The starting design is an antibody Fv set against the OB fold domain of an Ssb-like single-stranded DNA binding protein. All structures and effects on binding described here come from a predictive model, and none has been measured in a laboratory.

Target: MTIEDAKNQRSDITLQGTIEEKGEPRTVNTKYGETQVCDSYLKDETGRIKLTLWGEDIEKVKNGDTVSIQGAYTTTFRNEVQLNVPKKNGKLEVISN

Starting design: VH: QVQLQHSGGGLEQPGGSLRISCAASGFTSSSYDDSWVRQAPGKGLQWVSTIDGSGGKTHYADSVRGRFTVSRDTSKNMVYLQMNSLRVEDTALYYCVKGDPFSEFWGQGTLVTVSS VL: DIQMTQSPATLSVSPGETVTLSCRASQSVINGVAWYRHKAGQAPMILVSGAYPELSGAPARFSGSGYGTEFTLTITSLQSEDFAVYYCLQSYGNTSTFGQGTKVEVK

Backbone model:
């Protein structure tokens, strides 16, 4: 599916796109313990969506990489739809760079 | 360690102006949103304003829009709320709140009293 | 403006009980509701966030659910520090709105 399609879907999101605007990692405290997070954007021909990178996924990807995402869900904060890849049952893989 | 230190509260008359501020220390990221939340005596929490971490876009509750201005000085790690045209209903304990999408830190608040 | 209505206004319960607090939005906020605990003499503490459900740092006994207009906070095995006032907050659009609060007190 496209990023524009994904913005209208709650969960079970599978898509591909290019990483851009990867930010600086920071440490956060979750109900699962401390981990690192990093903001980024995922882009395709229909648009872009905010993508949160977690833990080991942060070091896997760089700006310009194409990734495949499975099992993602969306949330909305202050008019911005965000894509999240859950630790359980979600997957992010680099497929070209 | 993360700390948020308030200053600038006090007593003012209706129609007056006051600036309150919040000093941040111990933070490792500059991408935090900064918000003001208040609680009037005997009342619940009320969100007042936010300045976004990226780009510095500002947002205001309807009750304060046009009277209050939120701003940030990143070189001093300071957040400000300029309160103009004060009203008695602005009397409250004002909290600064610094957060990113994943965690929030609250100051202990500063009291602003608006009365004749 | 989006209004947030909490129920009940007051809940009297014993330590160790499981409780559920409710919050209703006047229009859909999708999943943009966070929950706070406010103990007297302390700053409010965020417990769960619907916008960032993976990353809440609160104890595991707190869980939030809901989508659209209806939201709940569930507290399992109430502890002494959980007797406090609880607020829901929507941050879906350009403004945020707290509910009026639910007081949880000792029976």
């Amino acid at each position: 599916m496209t990023i524009e399609d994904a913005k209208n879907q709650r969960s079970d999101i599978t898509l591909q796109g290019t990483i851009e605007e990867k930010g600086e990692p920071r440490t956060v405290n979750t109900k699962y313990g401390e981990t690192q997070v990093c903001d980024s954007y995922l882009k395709d021909e229909t648009g872009r969506i905010k993508l949160t990178l977690w833990g080991e996924d942060i070091e896997k990807v760089k700006n310009g990489d194409t990734v495949s995402i499975q099992g993602a869900y969306t949330t909305t904060f202050r008019n911005e739809v965000q894509l999240n890849v859950p630790k359980k049952n979600g997957k992010l893989e680099v497929i070209s760079n | 360690q993360v700390q948020l230190q308030h200053s600038g509260g006090g007593l003012e008359q209706p129609g007056g102006s006051l600036r309150i501020s919040c000093a941040a220390s111990g933070f490792t990221s500059s991408s935090y949103d900064d918000s003001w939340v208040r609680q009037a005596p005997g009342k619940g929490l009320q969100w007042v304003s936010t300045i976004d971490g990226s780009g510095g876009k500002t947002h205001y509750a309807d009750s304060v829009r046009g009277r209050f201005t939120v701003s940030r000085d990143t070189s001093k790690n300071m957040v400000y709320l300029q309160m103009n045209s004060l009203r008695v209903e602005d009397t409250a304990l004002y909290y600064c709140v610094k957060g990113d999408p994943f965690s929030e830190f609250w100051g202990q608040g500063t009291l602003v009293t608006v009365s004749s | 403006d989006i209004q947030m209505t909490q129920s009940p206004a007051t809940l009297s319960v014993s330590p160790g009980e499981t409780v559920t607090l409710s919050c209703r939005a006047s229009q859909s906020v999708i999943n943009g509701v966070a929950w706070y605990r406010h103990k007297a003499g302390q700053a409010p503490m965020i417990l769960v966030s619907g916008a960032y459900p993976e990353l809440s740092g609160a104890p595991a006994r707190f869980s939030g659910s809901g989508y659209g207009t209806e939201f709940t906070l569930t507290i399992t095995s109430l502890q002494s520090e959980d007797f406090a006032v609880y607020y829901c907050l929507q941050s879906y659009g350009n403004t945020s709105t707290f509910g009026q609060g639910t007081k949880v007190e000792v029976k």

Numbering runs sequentially along each chain. Antibody residues are marked heavy or light, and unmarked residues belong to the target. The light chain makes most of the contacts: its CDR-L1 and CDR-L3 follow the target from T74 to N79, while CDR-L2 meets W54, Y73 and F77. Heavy CDR-H3 sits by R26 and V28.

Problem: Heavy D100 forms a salt bridge with R26, light N31 hydrogen-bonds to the backbone of T74 and T76, and light A51 touches T75 and F77. What does heavy D100N + light N31Y + light A51T do?

Solution: Predicted binding is weaker, and no reliable pose emerges. Added bulk beside the target strand may contribute, but the substitutions cannot be judged separately. The starting design remains the current lead.

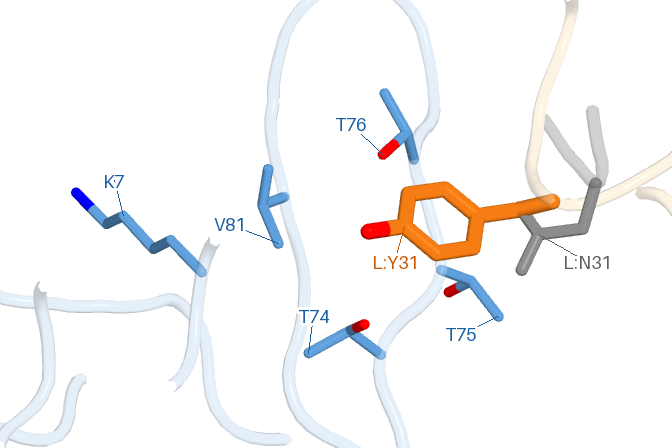
Light N31Y, laid onto the earlier pose near T74, T75 and T76, with the old side chain gray, the new one orange and target residues blue. In every panel, a dashed line is a polar contact in that particular model; a bond that most other predictions lack is treated as absent in the text.

Problem: Next comes heavy S29A + light E54T + light Y92F. Heavy S29 has no steady contact, light E54 lies against W54 and P86 and hydrogen-bonds to Y73, and light Y92 touches T76, R78 and N79. How does this fare?

Solution: The model predicts weaker binding and cannot place the antibody confidently. Threonine may be too short to reach Y73, though no contacts are available to confirm this.

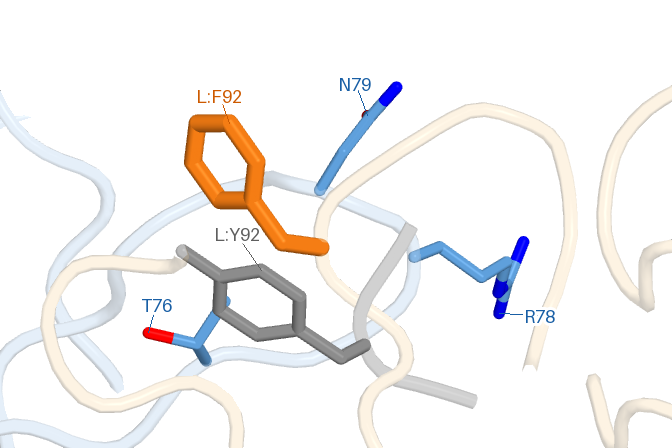
Light Y92F with target T76, R78 and N79.

Problem: Light G32 only grazes T76, and light E54 meets W54, Y73 and P86. What follows from light G32S + light E54D?

Solution: Predicted binding is much stronger, and this becomes the current lead. Light S32 hydrogen-bonds to the T76 backbone. Light D54 keeps W54, gives up Y73 and P86, and makes a backbone-to-backbone bond with K31, which light P53 now bonds to as well. These added anchors probably help, though neither substitution is tested alone.

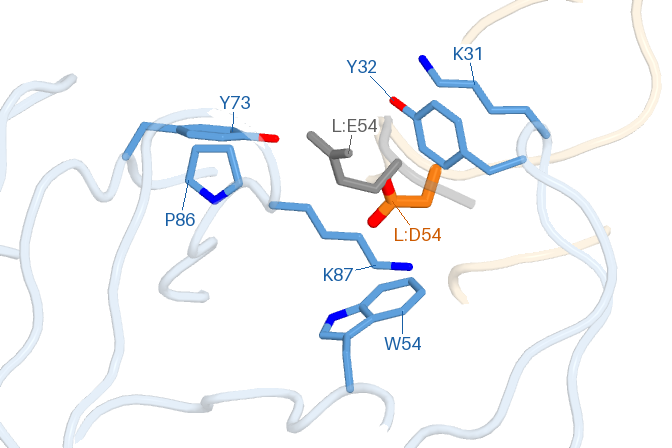
Light E54D with target K31, W54, Y73 and P86.

Problem: Heavy G99 has no lasting contact, and light L55 just brushes K31. How does heavy G99D + light L55A compare?

Solution: Binding is predicted to be far weaker. Heavy D99 and heavy D33 both gain salt bridges to R78, but light A55 barely reaches N29 and T30, and light D54 loses its K31 bond. The new charge pairs apparently cannot offset a looser hold on that loop.

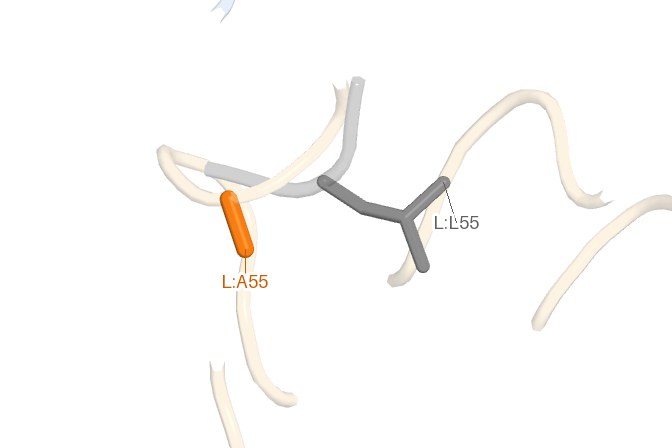
Light L55A, with no target residue near enough to be drawn.

Problem: Light S32 bonds to the T76 backbone, light N94 bonds to R78 and N79, and light T95 skims R78. What about light S32G + light N94T + light T95L?

Solution: Expected binding is much weaker, with no dependable pose. Glycine lacks the serine hydroxyl and threonine lacks the asparagine amide, so two polar anchors may disappear together.

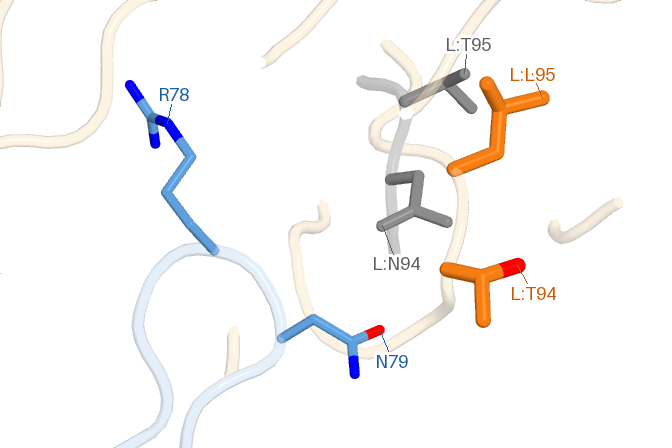
Light N94T + light T95L with target R78 and N79.

Problem: Light N31 runs along T74 to T76, while light D54 touches K31 and W54. Where does light N31Y + light D54M lead?

Solution: It leads to far weaker predicted binding. Light Y31 keeps the backbone bonds and reaches R10, and light M54 rests on T30, Y32 and W54 without the K31 bond. Light A51, light P53 and light Y67 lose contacts, suggesting that the larger side chains unseat their neighbors.

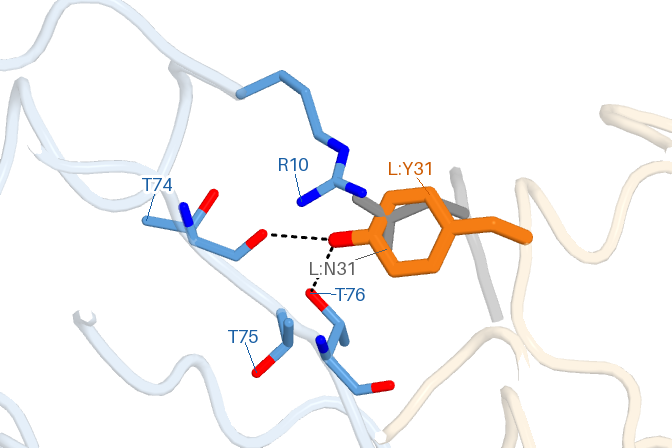
Light N31Y with target R10, T74, T75 and T76.

Problem: Heavy F102 lies against V28, T30, V37 and W54. Light A51 and light S91 flank F77, bonding through their backbones to T75 and R78 respectively. What is the effect of heavy F102V + light A51L + light S91I?

Solution: The prediction is for stronger binding, making this the current lead. Light L51 and light I91 keep those contacts and plausibly cover F77 better with their larger nonpolar side chains. Heavy V102 hardly touches the target. The pose also shifts, bringing CDR-H1 onto E24, P25 and R26 and releasing light N31, so the gain may belong to the whole rearrangement.

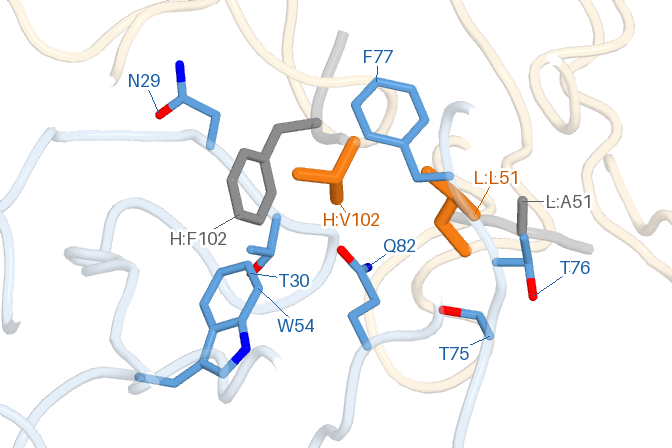
Heavy F102V + light A51L with target T30, W54, T75 and F77.

Problem: In this pose heavy S30 bonds to E24, light D54 bonds to Y73 and touches P86, and light Y92 meets T76, R78 and N79. What happens with heavy S30D + light D54N + light Y92D?

Solution: The model finds no convincing pose and predicts much weaker binding. An aspartate beside E24 could be repelled, and losing the tyrosine ring could leave T76 uncovered.

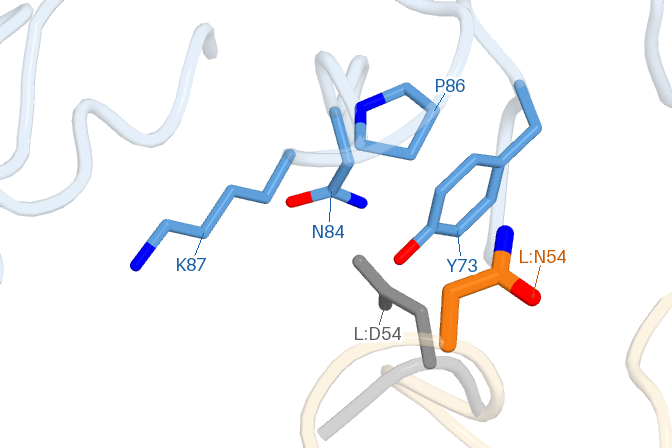
Light D54N with target Y73, N84, P86 and K87.

Problem: Light Y52 rests on W54 and N84 and hydrogen-bonds to Q82, while light D54 holds Y73 and P86. How does light Y52T + light D54S perform?

Solution: Predicted binding comes out weaker. Light T52 retains only W54, and light S54 merely grazes K31 and Y32. Both still carry hydroxyls, but they seem unable to replace the bonds to Q82 and Y73.

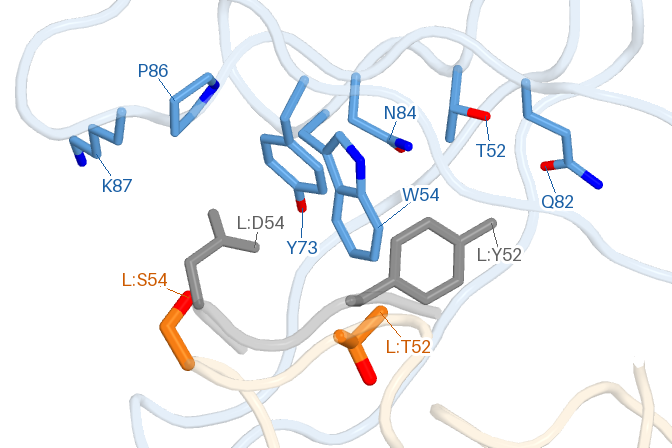
Light Y52T + light D54S with target W54, Y73, Q82 and N84.

Problem: Heavy S31 bonds to the E24 backbone, and heavy D100 pairs with R26. What does heavy S31N + heavy D100Q bring?

Solution: Computed binding is stronger, and the pair joins the current lead. Heavy N31 keeps the E24 bond and adds contact with R26, while heavy Q100 trades the salt bridge for contact with F77. That bridge appears dispensable in this pose, perhaps because exposed charge pairs gain little over being solvated by water.

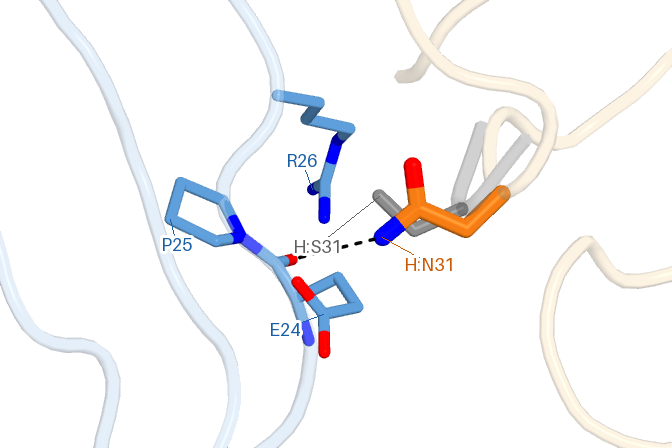
Heavy S31N with target E24, P25 and R26.

Problem: Light L51 touches T75 and F77, and light Y52 spans W54, Q82 and N84. How does light L51H + light Y52H turn out?

Solution: Far weaker binding is predicted. Light H51 keeps its contacts and adds a backbone bond to Q82, while light H52 lies on T52 and W54. Heavy P101 leaves F77, and heavy S103 loses packing with V28 and N29. The more polar rings may suit this aromatic surface poorly and disturb CDR-H3.

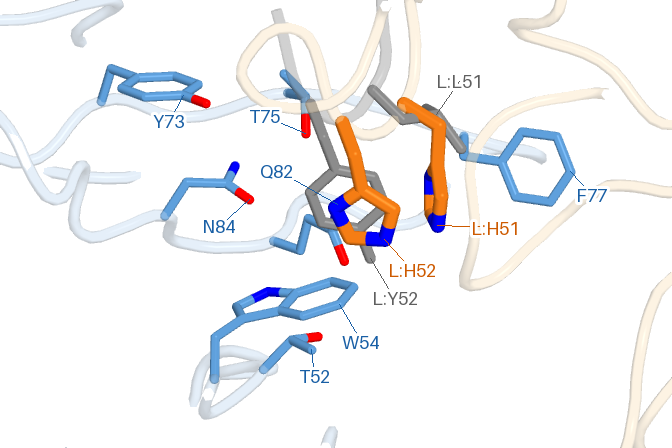
Light L51H + light Y52H with target W54, T75, F77 and Q82.

Problem: Heavy S103 lies along V28 and N29, bonding to the N29 backbone. Light L55 now nestles among T30, Y32 and W54, with a backbone bond to K31. What comes of heavy S103V + light L55E?

Solution: Modelled binding is much weaker. Heavy V103 keeps the packing but, lacking a hydroxyl, loses the bond. Light E55 retains only W54, and light D54 lets go of Y73. A charge probably fits badly between aromatic rings.

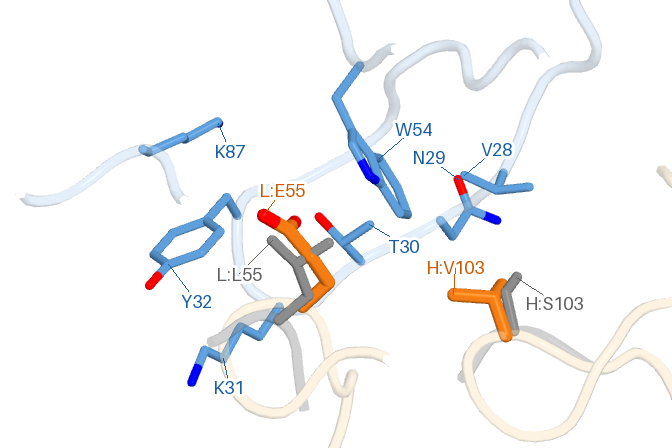
Heavy S103V + light L55E with target V28, N29, T30, Y32 and W54.

Problem: Light Y52 covers W54 and N84 and bonds to Q82, and light I91 touches F77 and R78. What is the result of light Y52K + light I91K?

Solution: Predicted binding is far weaker, and the pose is uncertain. Lysines would be costly to bury against W54 and F77, and nearby R78 might add repulsion.

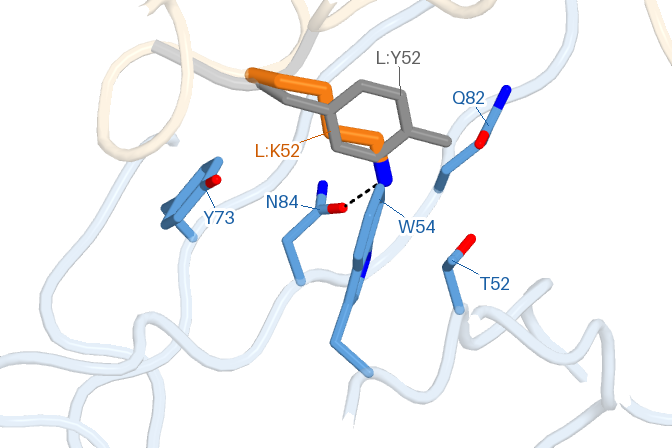
Light Y52K with target W54, Y73, Q82 and N84.

Problem: Heavy N31 engages the E24 backbone and R26, whereas heavy D33 scarcely reaches F77. What changes with heavy N31D + heavy D33M?

Solution: The model expects much weaker binding. Heavy M33 gains contact with F77 and R78, but heavy D31 is left just brushing G23. Aspartate cannot donate a hydrogen bond as asparagine does and may be repelled by E24, which could outweigh the new packing.

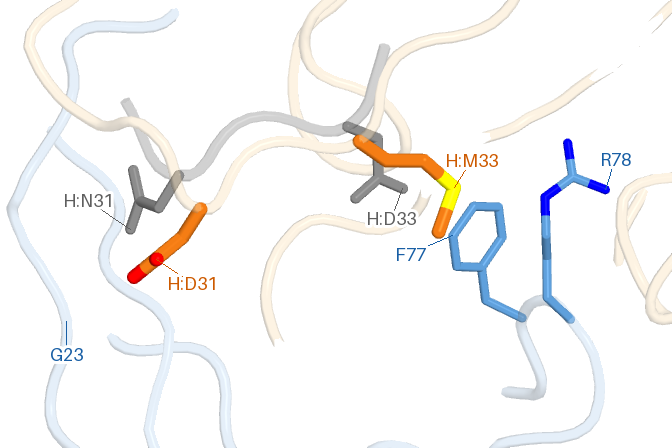
Heavy N31D + heavy D33M near target G23, F77 and R78, with the old binder laid onto the new pose.

Problem: Heavy P101 sits on F77, heavy F105 skims T27 and N29, and light P53 rests on Y73. How does heavy P101R + heavy F105L + light P53S do?

Solution: Binding is computed to be far weaker. Heavy R101 reaches V37, T52 and W54 and pairs with D39, but comes close to the positive R26 and K50. Heavy L105 has no stable contact, light S53 barely meets the target, and CDR-H1 loses bonds to E24 and T27. Repulsion and lost proline rigidity may both contribute.

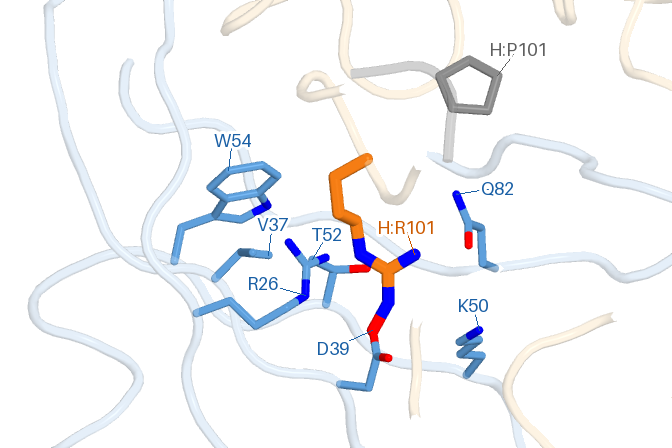
Heavy P101R near target R26, D39, K50 and W54, with the old binder laid onto the new pose.

Problem: Light L55 contacts T30, K31, Y32 and W54, and light S96 hydrogen-bonds to R78. What does light L55G + light S96A produce?

Solution: It produces much weaker predicted binding. Light G55 only grazes T30 and K31, and light A96 loses R78, as does the bond from heavy T50. Bonds to T75 and Y73 also go, despite a new one from heavy Q100 to R26. Trimming these side chains likely loosens two separate anchors.

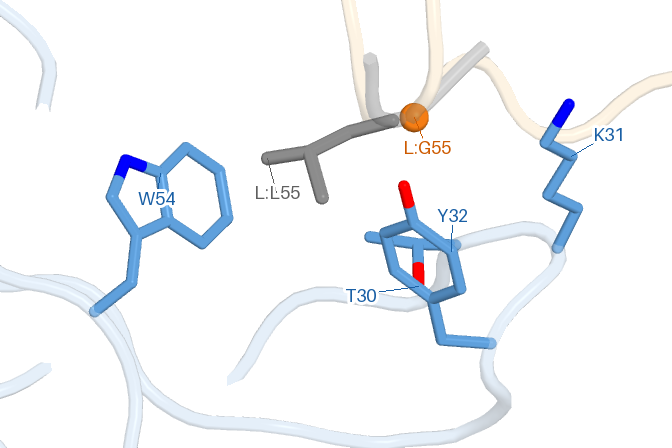
Light L55G with target T30, K31, Y32 and W54.

Problem: Heavy S103 holds V28 and N29, and light Y52 meets W54, Q82 and N84. How does heavy S103D + light Y52G compare?

Solution: Expected binding is again far weaker. Heavy D103 keeps only V28, light G52 hardly touches Y73, and CDR-H1 loses contacts with E24 and R26. Removing the ring probably leaves a gap, while aspartate fails to reproduce serine's bond to N29.

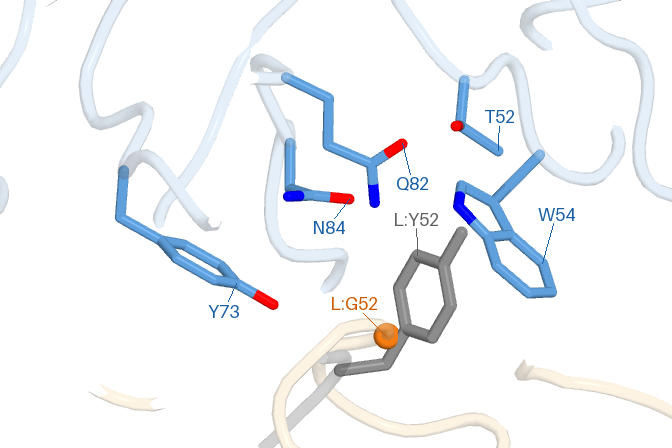
Light Y52G with target W54, Y73, Q82 and N84.

Problem: Light S32 bonds to the T76 backbone, and light D54 engages Y73 and P86. What happens with light S32Q + light D54E?

Solution: Predicted binding is about the same, so the current lead stays. Light Q32 keeps the bond and adds packing on T75 and T76, and light E54 matches the aspartate's contacts. A bond to R26 appears, while bonds to R78 and N79 are lost. Both positions seem to tolerate extra length when their chemistry is preserved.

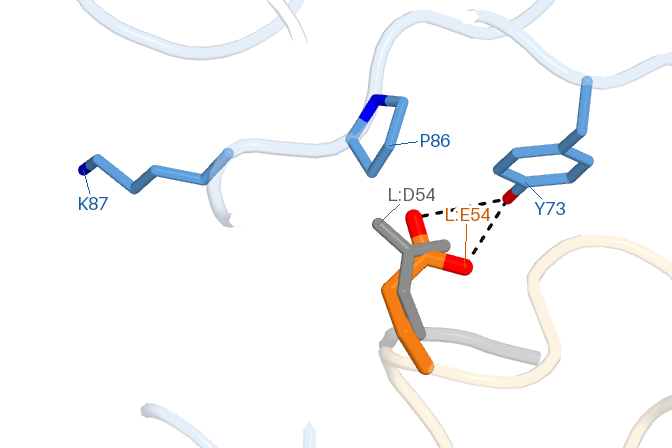
Light D54E with target Y73, P86 and K87.

The best design overall carries heavy S31N + heavy D100Q + heavy F102V + light G32S + light A51L + light E54D + light S91I. Its modelled interface is confident, and its predicted binding is far stronger than the starting design's.

Final design: VH: QVQLQHSGGGLEQPGGSLRISCAASGFTSSNYDDSWVRQAPGKGLQWVSTIDGSGGKTHYADSVRGRFTVSRDTSKNMVYLQMNSLRVEDTALYYCVKGQPVSEFWGQGTLVTVSS VL: DIQMTQSPATLSVSPGETVTLSCRASQSVINSVAWYRHKAGQAPMILVSGLYPDLSGAPARFSGSGYGTEFTLTITSLQSEDFAVYYCLQIYGNTSTFGQGTKVEVK

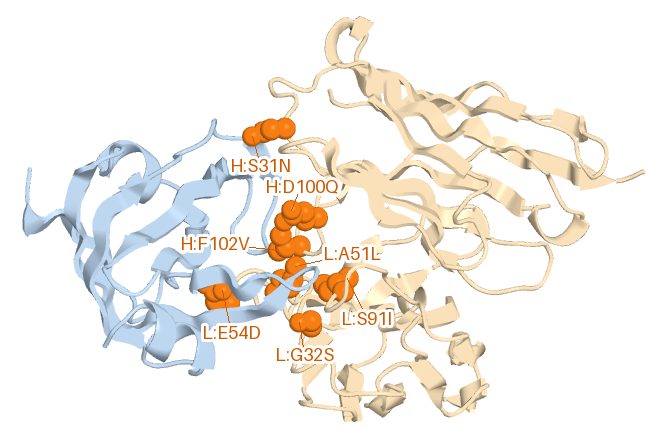
The final complex, with the target pale blue, the binder pale orange and side chains that differ from the start as orange spheres.

Because every step combines substitutions, single-position preferences are inferences. The predictions favor uncharged packing around F77, supplied by light L51, light I91, heavy Q100 and heavy P101. Around W54 they favor a large aromatic at light 52 that also bonds to Q82, and leucine at light 55 against the T30 to Y32 loop.

Polar anchors complete the fit: serine or glutamine at light 32 for the T76 backbone, either acidic residue at light 54 for Y73, asparagine at heavy 31 for the E24 backbone, and serine at heavy 103 for N29. Light Y92, light N94 and light S96 hold R78 and N79.

The predictions argue against shrinking light 52 or light 55, burying charges against W54 or F77, and placing acids near E24 or arginine near R26 and K50. New salt bridges do not appear to compensate for losing close packing and backbone hydrogen bonds.